Substitutions in a minibinder against a cyclase family protein

The target is a cyclase family protein from Flavobacteriales, possibly a single domain of it. Its site spans strands, loops and helical segments, and mixes nonpolar side chains with charged ones.

Target sequence: MKATIKVNNRNHTIDLSRALDISIPMKGGESDVNAWYIDHSKIEPHTEGEFVGAVSKGAVVNFNDIWFNPHSHGTHTECVGHITEEFHSVNKNLKNYFFLAEVITIAPEKFHDDFVISKKQLQYAFGNKKRDAVIIRTLPNLRDKTSKQYSNTNPPYLLEEAAQFLVNKGVEHLLVDLPSVDREKDNGELLAHRAFWNVGGKMRKNATITEFIYVSNKIDDGTYFLNLQMAPFENDASPSRPVLYEIEK

The binder has 90 residues and meets the site through two helices and a loop.

Starting sequence: MRYRITFSDGLRIVVDVADGKARIIEQDPPDEELSEEQRGAVNVTAETLRERHLLKPPEEVSEAELTEIVRENLRLIKGFHASFRLRRLG

Predicted starting complex, target first:
Amino acid sequence: MKATIKVNNRNHTIDLSRALDISIPMKGGESDVNAWYIDHSKIEPHTEGEFVGAVSKGAVVNFNDIWFNPHSHGTHTECVGHITEEFHSVNKNLKNYFFLAEVITIAPEKFHDDFVISKKQLQYAFGNKKRDAVIIRTLPNLRDKTSKQYSNTNPPYLLEEAAQFLVNKGVEHLLVDLPSVDREKDNGELLAHRAFWNVGGKMRKNATITEFIYVSNKIDDGTYFLNLQMAPFENDASPSRPVLYEIEK
Amino acid sequence: MRYRITFSDGLRIVVDVADGKARIIEQDPPDEELSEEQRGAVNVTAETLRERHLLKPPEEVSEAELTEIVRENLRLIKGFHASFRLRRLG
């Protein structure tokens, strides 16, 4: 099923039956990706008295309860409300779901005892492209990212100036294969988050950050059409399902 | 465990993987003579070795498997085109 989408007076043809999924499945339990020093997500039969919500145990339906924290347990999209006292809902702030996107690959560089994504790296990889969304695959890129236990691993992060570079290029949607755009232990400074949303100035309420993606090595760098969908949680963050479509030619 | 990686562009490194860490114990040419792409290749190679050793006991990590995984990741570095040979030293 093909669609032709017009963006900036150019036609882009995509095959809607050929989605490239860059989300991480949430299965519940210890094999799931995890971060932020909290317990794993849970997907378990609802229980009440003698009722157990599993067909295998005599119920007429499967009826699971789910517990998760979007920031810790998988692919999620967040808005500025993640770091502000005032409530902002990602469900209200994100109302367009299709974007012209660029996949870029960064090998984080050493910075003191850390690894970072620098402005120079983004200038080289992204250049002067005009894209609504940027998807950053970090190297090394191993499948264990889909099950990695990130707490106390000091993952790579964006320097403040790297986040500001994306803002200056008009990028509204930033997707990373990391648990955060900021350093794991940053004393609450949140420099990359604050720069990307322009906190302290005219806040970029429609801009989003998506974390815990996984971009298979079979996906080449380049331009794609992104569909960024999520359930309508009235919260500052939600589990989300980013998928890419190759653009013909 | 130690590995020697020799790249076709003349870059050579020896990586020591122990205690969940990867250390470059030999490198020629030195960091200041490397291109950005070569610096990335050094980092990616060392981190790939480190992470693979976290997933498996050293005796279960084959040289052929490591070579393939390193190759897959180096291919993604924009502007890096050198081939390499990886050899386990002990």

All structures and binding outcomes described here are computed predictions, and none has been measured. Each variant is compared with the reference, the best design up to that point, which is initially the starting sequence. Residues numbered up to 90 below are the binder's, and those above 100 are the target's.

Variant 1. Aspartate is put in place of Glu36, a first-helix residue that packs against target Lys120 and forms a salt bridge with it, but also lies near Glu109. Predicted binding is much stronger. Asp36 keeps the salt bridge without the close approach to Glu109, so the shorter side chain probably relieves repulsion between the acids. Binder Val44 gains contact with Ala107, while Glu51 leaves Leu142. This variant becomes the reference.

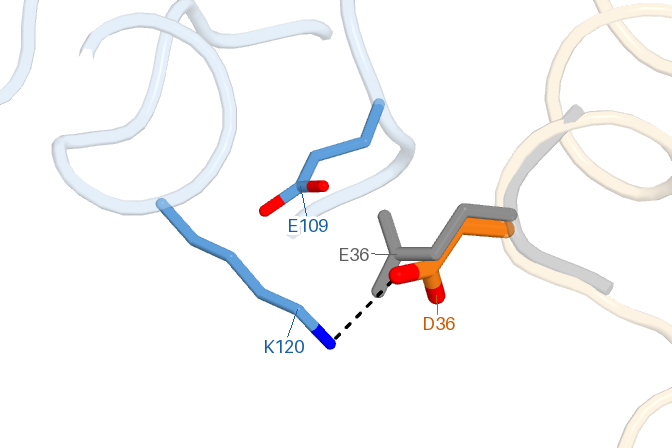
Aspartate in place of Glu36 near target Glu109 and Lys120, with the old side chain gray, the new one orange and target residues blue. Here and below, any dashes link polar atoms that lie close in one sampled model; the text counts only contacts that most of the models share.

Variant 2. Leucine stands in place of Lys78, a loop residue that rests against target Tyr124 and hydrogen-bonds to its backbone. Predicted affinity falls sharply, and the binder can no longer be placed reliably. A leucine side chain cannot donate that hydrogen bond, which may explain the loss.

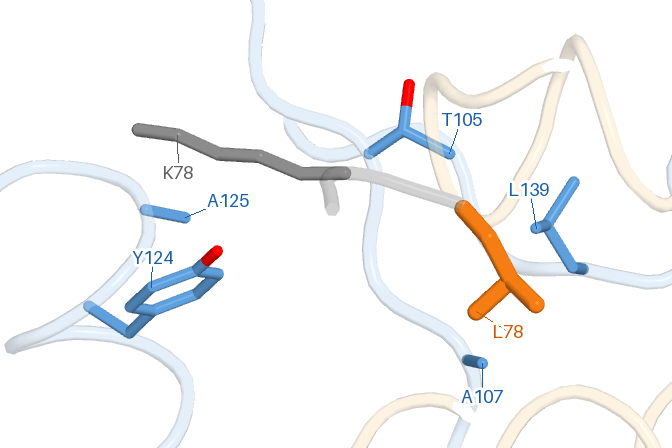
Leucine in place of Lys78, overlaid on the reference pose near target Tyr124, Ala125 and Leu139.

Variant 3. The second helix carries serine in place of Leu76, which nestles against target Arg137, Leu139 and Asn217. Predicted binding is far weaker, with no dependable model of the complex. Serine is probably too small and polar to cover this patch.

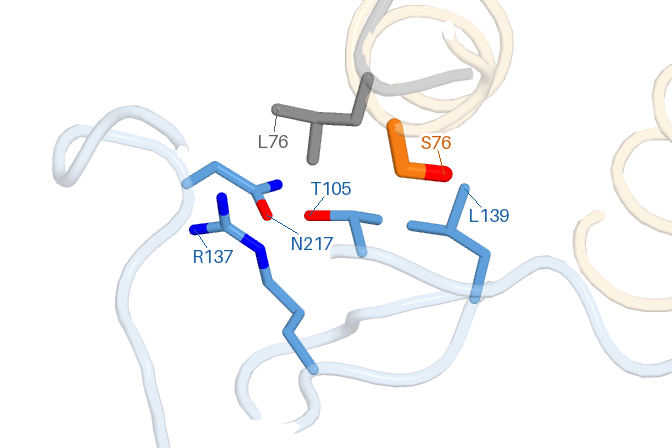
Serine in place of Leu76, overlaid on the reference pose near target Arg137, Leu139 and Asn217.

Variant 4. Lysine is put in place of Glu51, a first-helix residue that pairs with target Lys148 while lying close to Asp144. The result is a large fall in predicted affinity. Lys51 bridges to Asp144 and touches Pego140 and Leu142, but now faces the like charge of Lys148. Binder Asn43 and Glu47 lose contact with Phe115, and Val44 with Ala107, suggesting that the reversed charge shifts the helix at the expense of its other contacts.

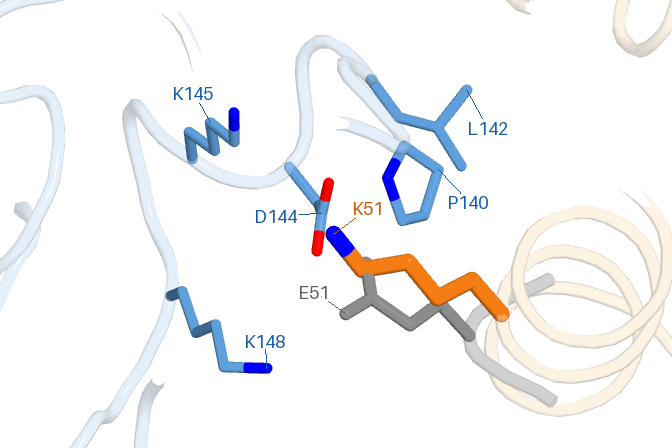
Lysine in place of Glu51, with target Pro140, Leu142, Asp144 and Lys148.

Variant 5. The loop has methionine in place of Lys78, the hydrogen-bond partner of the target Tyr124 backbone. Predicted binding is much weaker, and no trustworthy pose emerges. Methionine resembles lysine in shape but lacks its amino group. Together with the leucine result, this suggests that nonpolar packing alone is insufficient here.

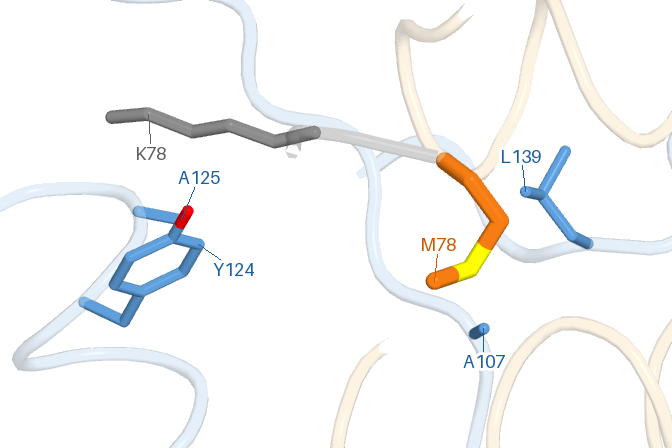
Methionine in place of Lys78, overlaid on the reference pose near target Tyr124, Ala125 and Leu139.

Variant 6. This variant has arginine in place of Glu37, which hydrogen-bonds to target Tyr124 from the first helix, and phenylalanine in place of Leu76, which contacts Arg137, Leu139 and Asn217. Predicted affinity falls. Both new residues retain those interactions, and Phe76 also reaches Thr105, but binder Lys78 loses its bond to the Tyr124 backbone. Either the larger ring or the added positive charge could disturb Lys78, and their effects cannot be separated.

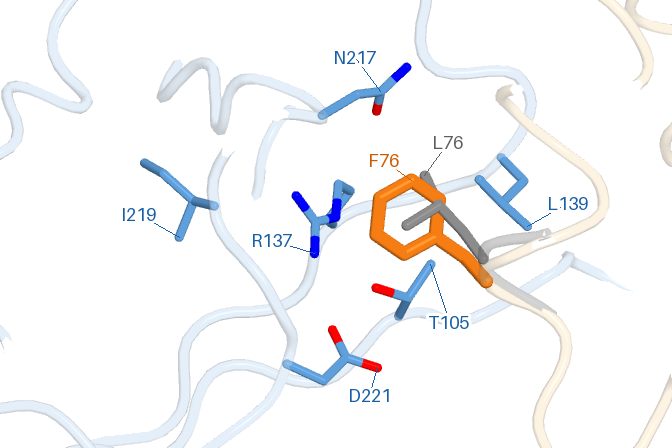
Phenylalanine in place of Leu76, with target Thr105, Arg137, Leu139 and Asn217.

Variant 7. Threonine stands in place of Val44, a first-helix residue lying against target Ala107 and Leu139. Predicted binding is stronger. Thr44 keeps only the Leu139 contact, and binder Ile77 now meets Leu139 as well. Threonine is about the size of valine, with a hydroxyl for one methyl group, and may allow a small repacking around that leucine. The substitution is carried forward.

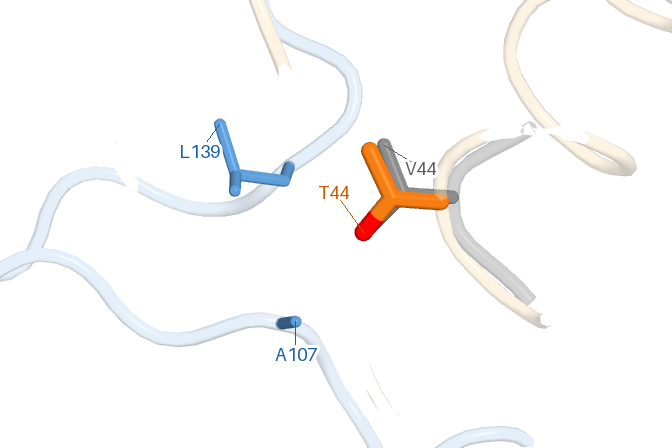
Threonine in place of Val44, with target Ala107 and Leu139.

Variant 8. The first helix takes valine in place of Gly40, which only grazes target Ala107. Predicted affinity falls. Val40 gains no real packing of its own. Binder Arg52 and Ile69 now contact Leu142, and Glu72 contacts Asn217, but Asp36 loses its salt bridge and Asn43 and Glu47 leave Phe115. The branched side chain may tilt the helix away from that part of the site.

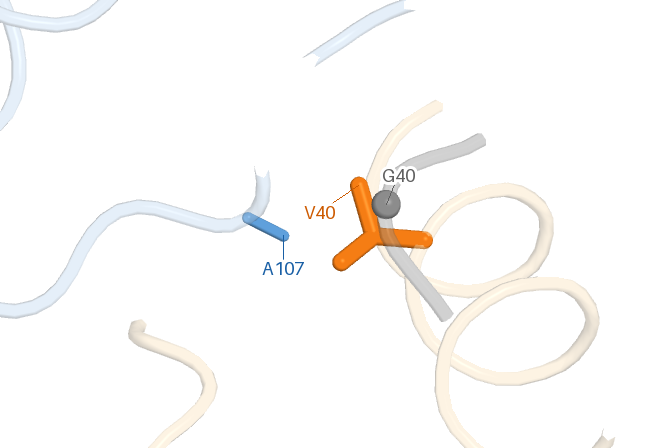
Valine in place of Gly40, beside target Ala107.

Variant 9. Leucine is put in place of Ile69, a second-helix residue in marginal contact with target Leu142. Predicted binding is essentially unchanged, and the reference stands. Leu69 is equally peripheral, which probably explains why exchanging these similar side chains matters little.

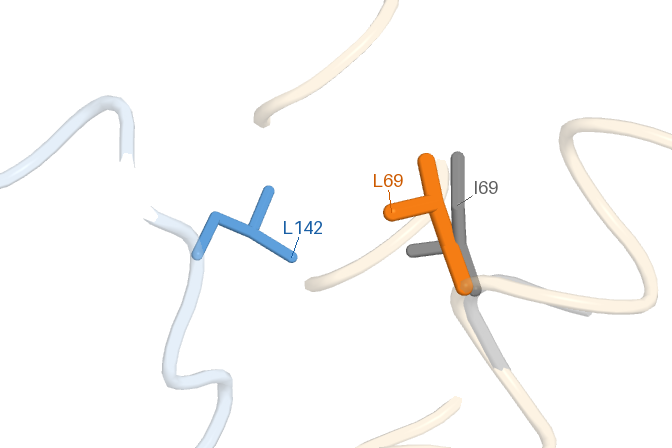
Leucine in place of Ile69, beside target Leu142.

Variant 10. The first helix carries glutamine in place of Glu37, which hydrogen-bonds to target Tyr124, and valine in place of Arg52, which just brushes Leu142. Predicted affinity rises. Gln37 gives up the hydrogen bond, and both new residues touch the target only lightly, so the contacts do not explain the gain. Neither substitution can be credited alone, and both enter the reference.

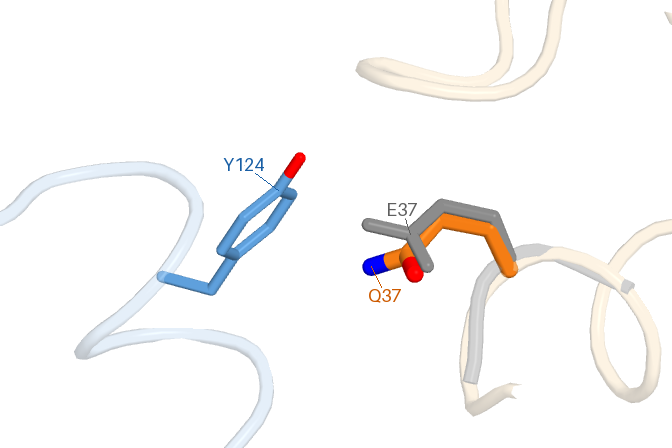
Glutamine in place of Glu37, beside target Tyr124.

Variant 11. Valine in place of Gln37 is combined with tryptophan in place of loop residue Gly79. Both original residues make only slight contact with target Tyr124. Predicted binding is weaker. Val37 has no consistent partner, and Trp79 lies against Tyr124, while binder Lys78 loses both its packing and its hydrogen bond there. The indole may displace the lysine, although an effect of Val37 cannot be excluded.

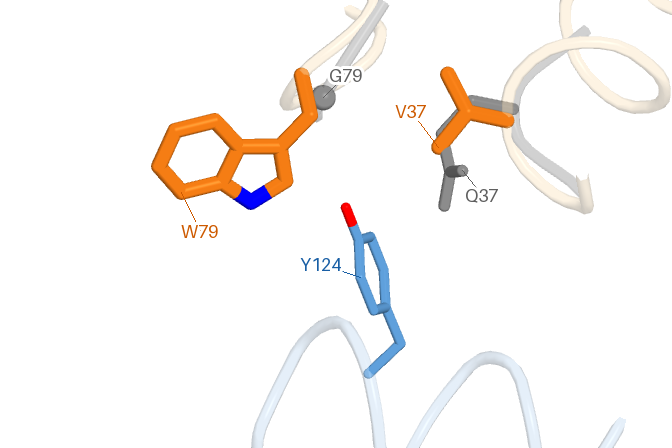
Tryptophan in place of Gly79 and valine in place of Gln37, with target Tyr124.

Variant 12. Proline stands in place of Asp36, the salt-bridge partner of target Lys120. Predicted affinity holds roughly steady, and the reference keeps aspartate. Pro36 makes no lasting target contact, so the bridge appears dispensable. This supports the idea that variant 1 gains by removing a glutamate from the vicinity of Glu109.

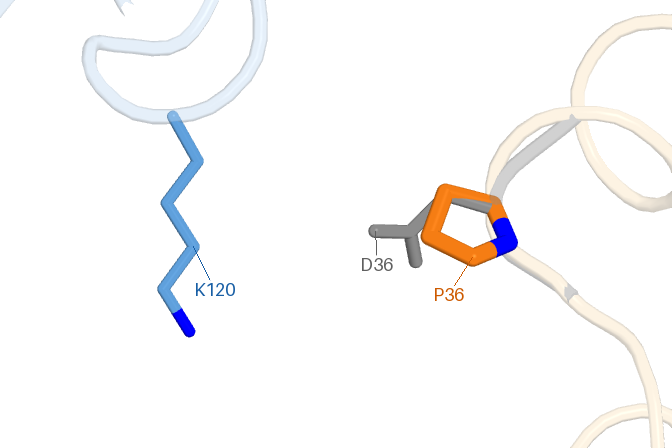
Proline in place of Asp36, beside target Lys120.

Variant 13. This variant has histidine in place of Leu55 and isoleucine in place of Asn73. Leu55, in the first helix, touches target Asp144, while Asn73, in the second, rests on Pro140 and hydrogen-bonds to the Asn141 backbone. Predicted affinity falls steeply, leaving the binder's position uncertain. Isoleucine's side chain cannot make that bond, which is a plausible cause, but the histidine may also contribute.

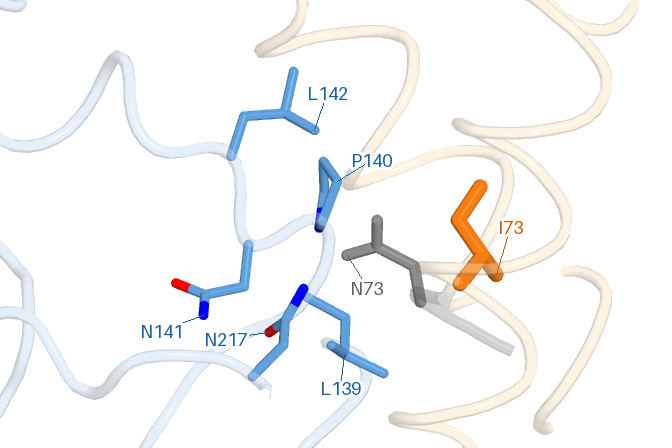
Isoleucine in place of Asn73, overlaid on the reference pose near target Pro140, Asn141 and Leu142.

Variant 14. The second helix carries aspartate in place of Glu72, which skims target Asn217, and tryptophan in place of Arg75, which bonds to the Asn217 backbone and pairs with Asp220. Predicted binding is about the same, and neither substitution is retained. Asp72 remains marginal and Trp75 finds no stable contact. The arginine's interactions seem to add little, perhaps because water competes for them.

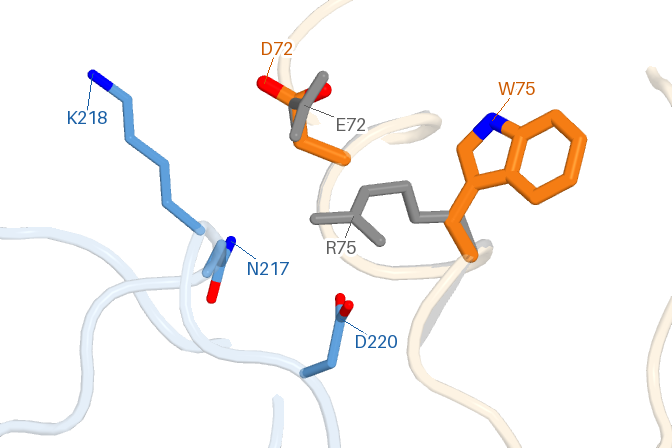
Tryptophan in place of Arg75 and aspartate in place of Glu72, with target Asn217, Lys218 and Asp220.

Variant 15. Alanine is put in place of Thr48, which lightly touches target Pro140 and Leu142 from the first helix, and serine in place of Ala64, a second-helix residue without a regular target contact. There is no appreciable change in predicted affinity. Ala48 settles against Pro140, binder Ile69 against Leu142 and Asn73 against Leu139, while Ser64 stays unengaged. The added packing brings no evident net benefit, and the reference stands.

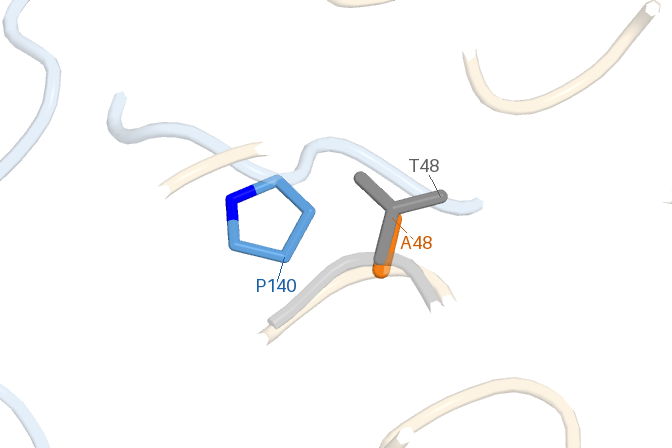
Alanine in place of Thr48, beside target Pro140.

Variant 16. Serine in place of Leu76 is combined with aspartate in place of Lys78. The leucine covers target Arg137, Leu139 and Asn217, and the lysine engages Tyr124 while sitting near the like charge of Lys129. Predicted binding is far weaker, and the complex cannot be modelled with confidence. Serine alone has a similar effect in variant 3, so the aspartate's share is unknown, but any attraction to Lys129 fails to compensate.

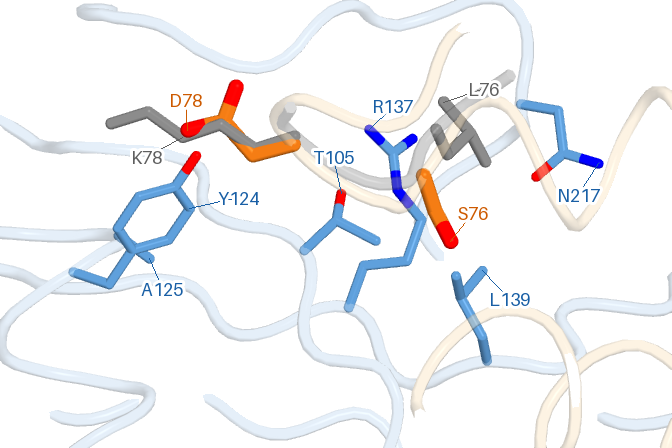
Serine in place of Leu76 and aspartate in place of Lys78, overlaid on the reference pose near target Tyr124, Arg137, Leu139 and Asn217.

Variant 17. Serine stands in place of Arg75, the partner of target Asn217 and Asp220. Predicted affinity stays level, and the substitution is not adopted. Ser75 has no persistent contact, but binder Glu72 now lies against Asn217 and hydrogen-bonds to it, possibly offsetting any small loss.

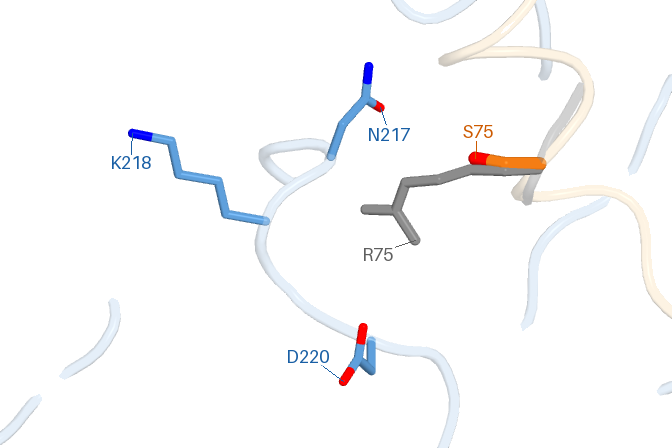
Serine in place of Arg75, with target Asn217, Lys218 and Asp220.

Variant 18. Valine is put in place of Arg75, which links to the target's Asn217 backbone and Asp220 carboxylate. Predicted binding is comparable to that of the reference, which is retained. Val75 makes neither interaction, and no compensating contact appears. Since tryptophan, serine and valine are all tolerated, this position probably contributes little.

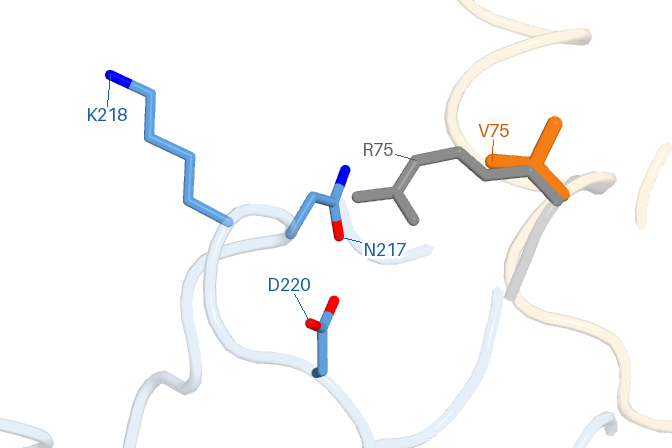
Valine in place of Arg75, with target Asn217, Lys218 and Asp220.

The best design overall is variant 10, which differs from the start by Asp36, Gln37, Thr44 and Val52. Its predicted binding is much stronger than that of the starting design, and its interface is modelled with confidence.

Final sequence: MRYRITFSDGLRIVVDVADGKARIIEQDPPDEELSDQQRGAVNTTAETLREVHLLKPPEEVSEAELTEIVRENLRLIKGFHASFRLRRLG

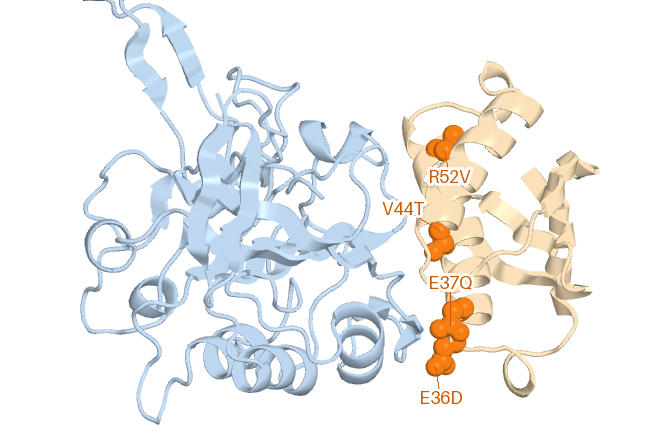
The whole final complex, with the target pale blue, the binder pale orange and side chains that differ from the start as orange spheres.

The predictions favor a binder with leucine at position 76, against target Arg137, Leu139 and Asn217, and lysine at 78, donating a hydrogen bond to the Tyr124 backbone. Asn73, bonded to the Asn141 backbone, and Leu55 are also best kept, although they are tested only together. Along the first helix, the favored residues are aspartate or proline at 36, glycine at 40, threonine at 44 beside target Leu139, glutamate at 51 facing Lys148, and Gln37 and Val52 as a pair. Positions 48, 64, 69, 72 and 75 tolerate the substitutions tried. The predictions disfavor glutamate at 36 near target Glu109, a small polar residue at 76 and a nonpolar one at 78. They also disfavor changes that pull Lys78 from target Tyr124, or that take the first helix off Phe115, as valine at 40 and lysine at 51 appear to do.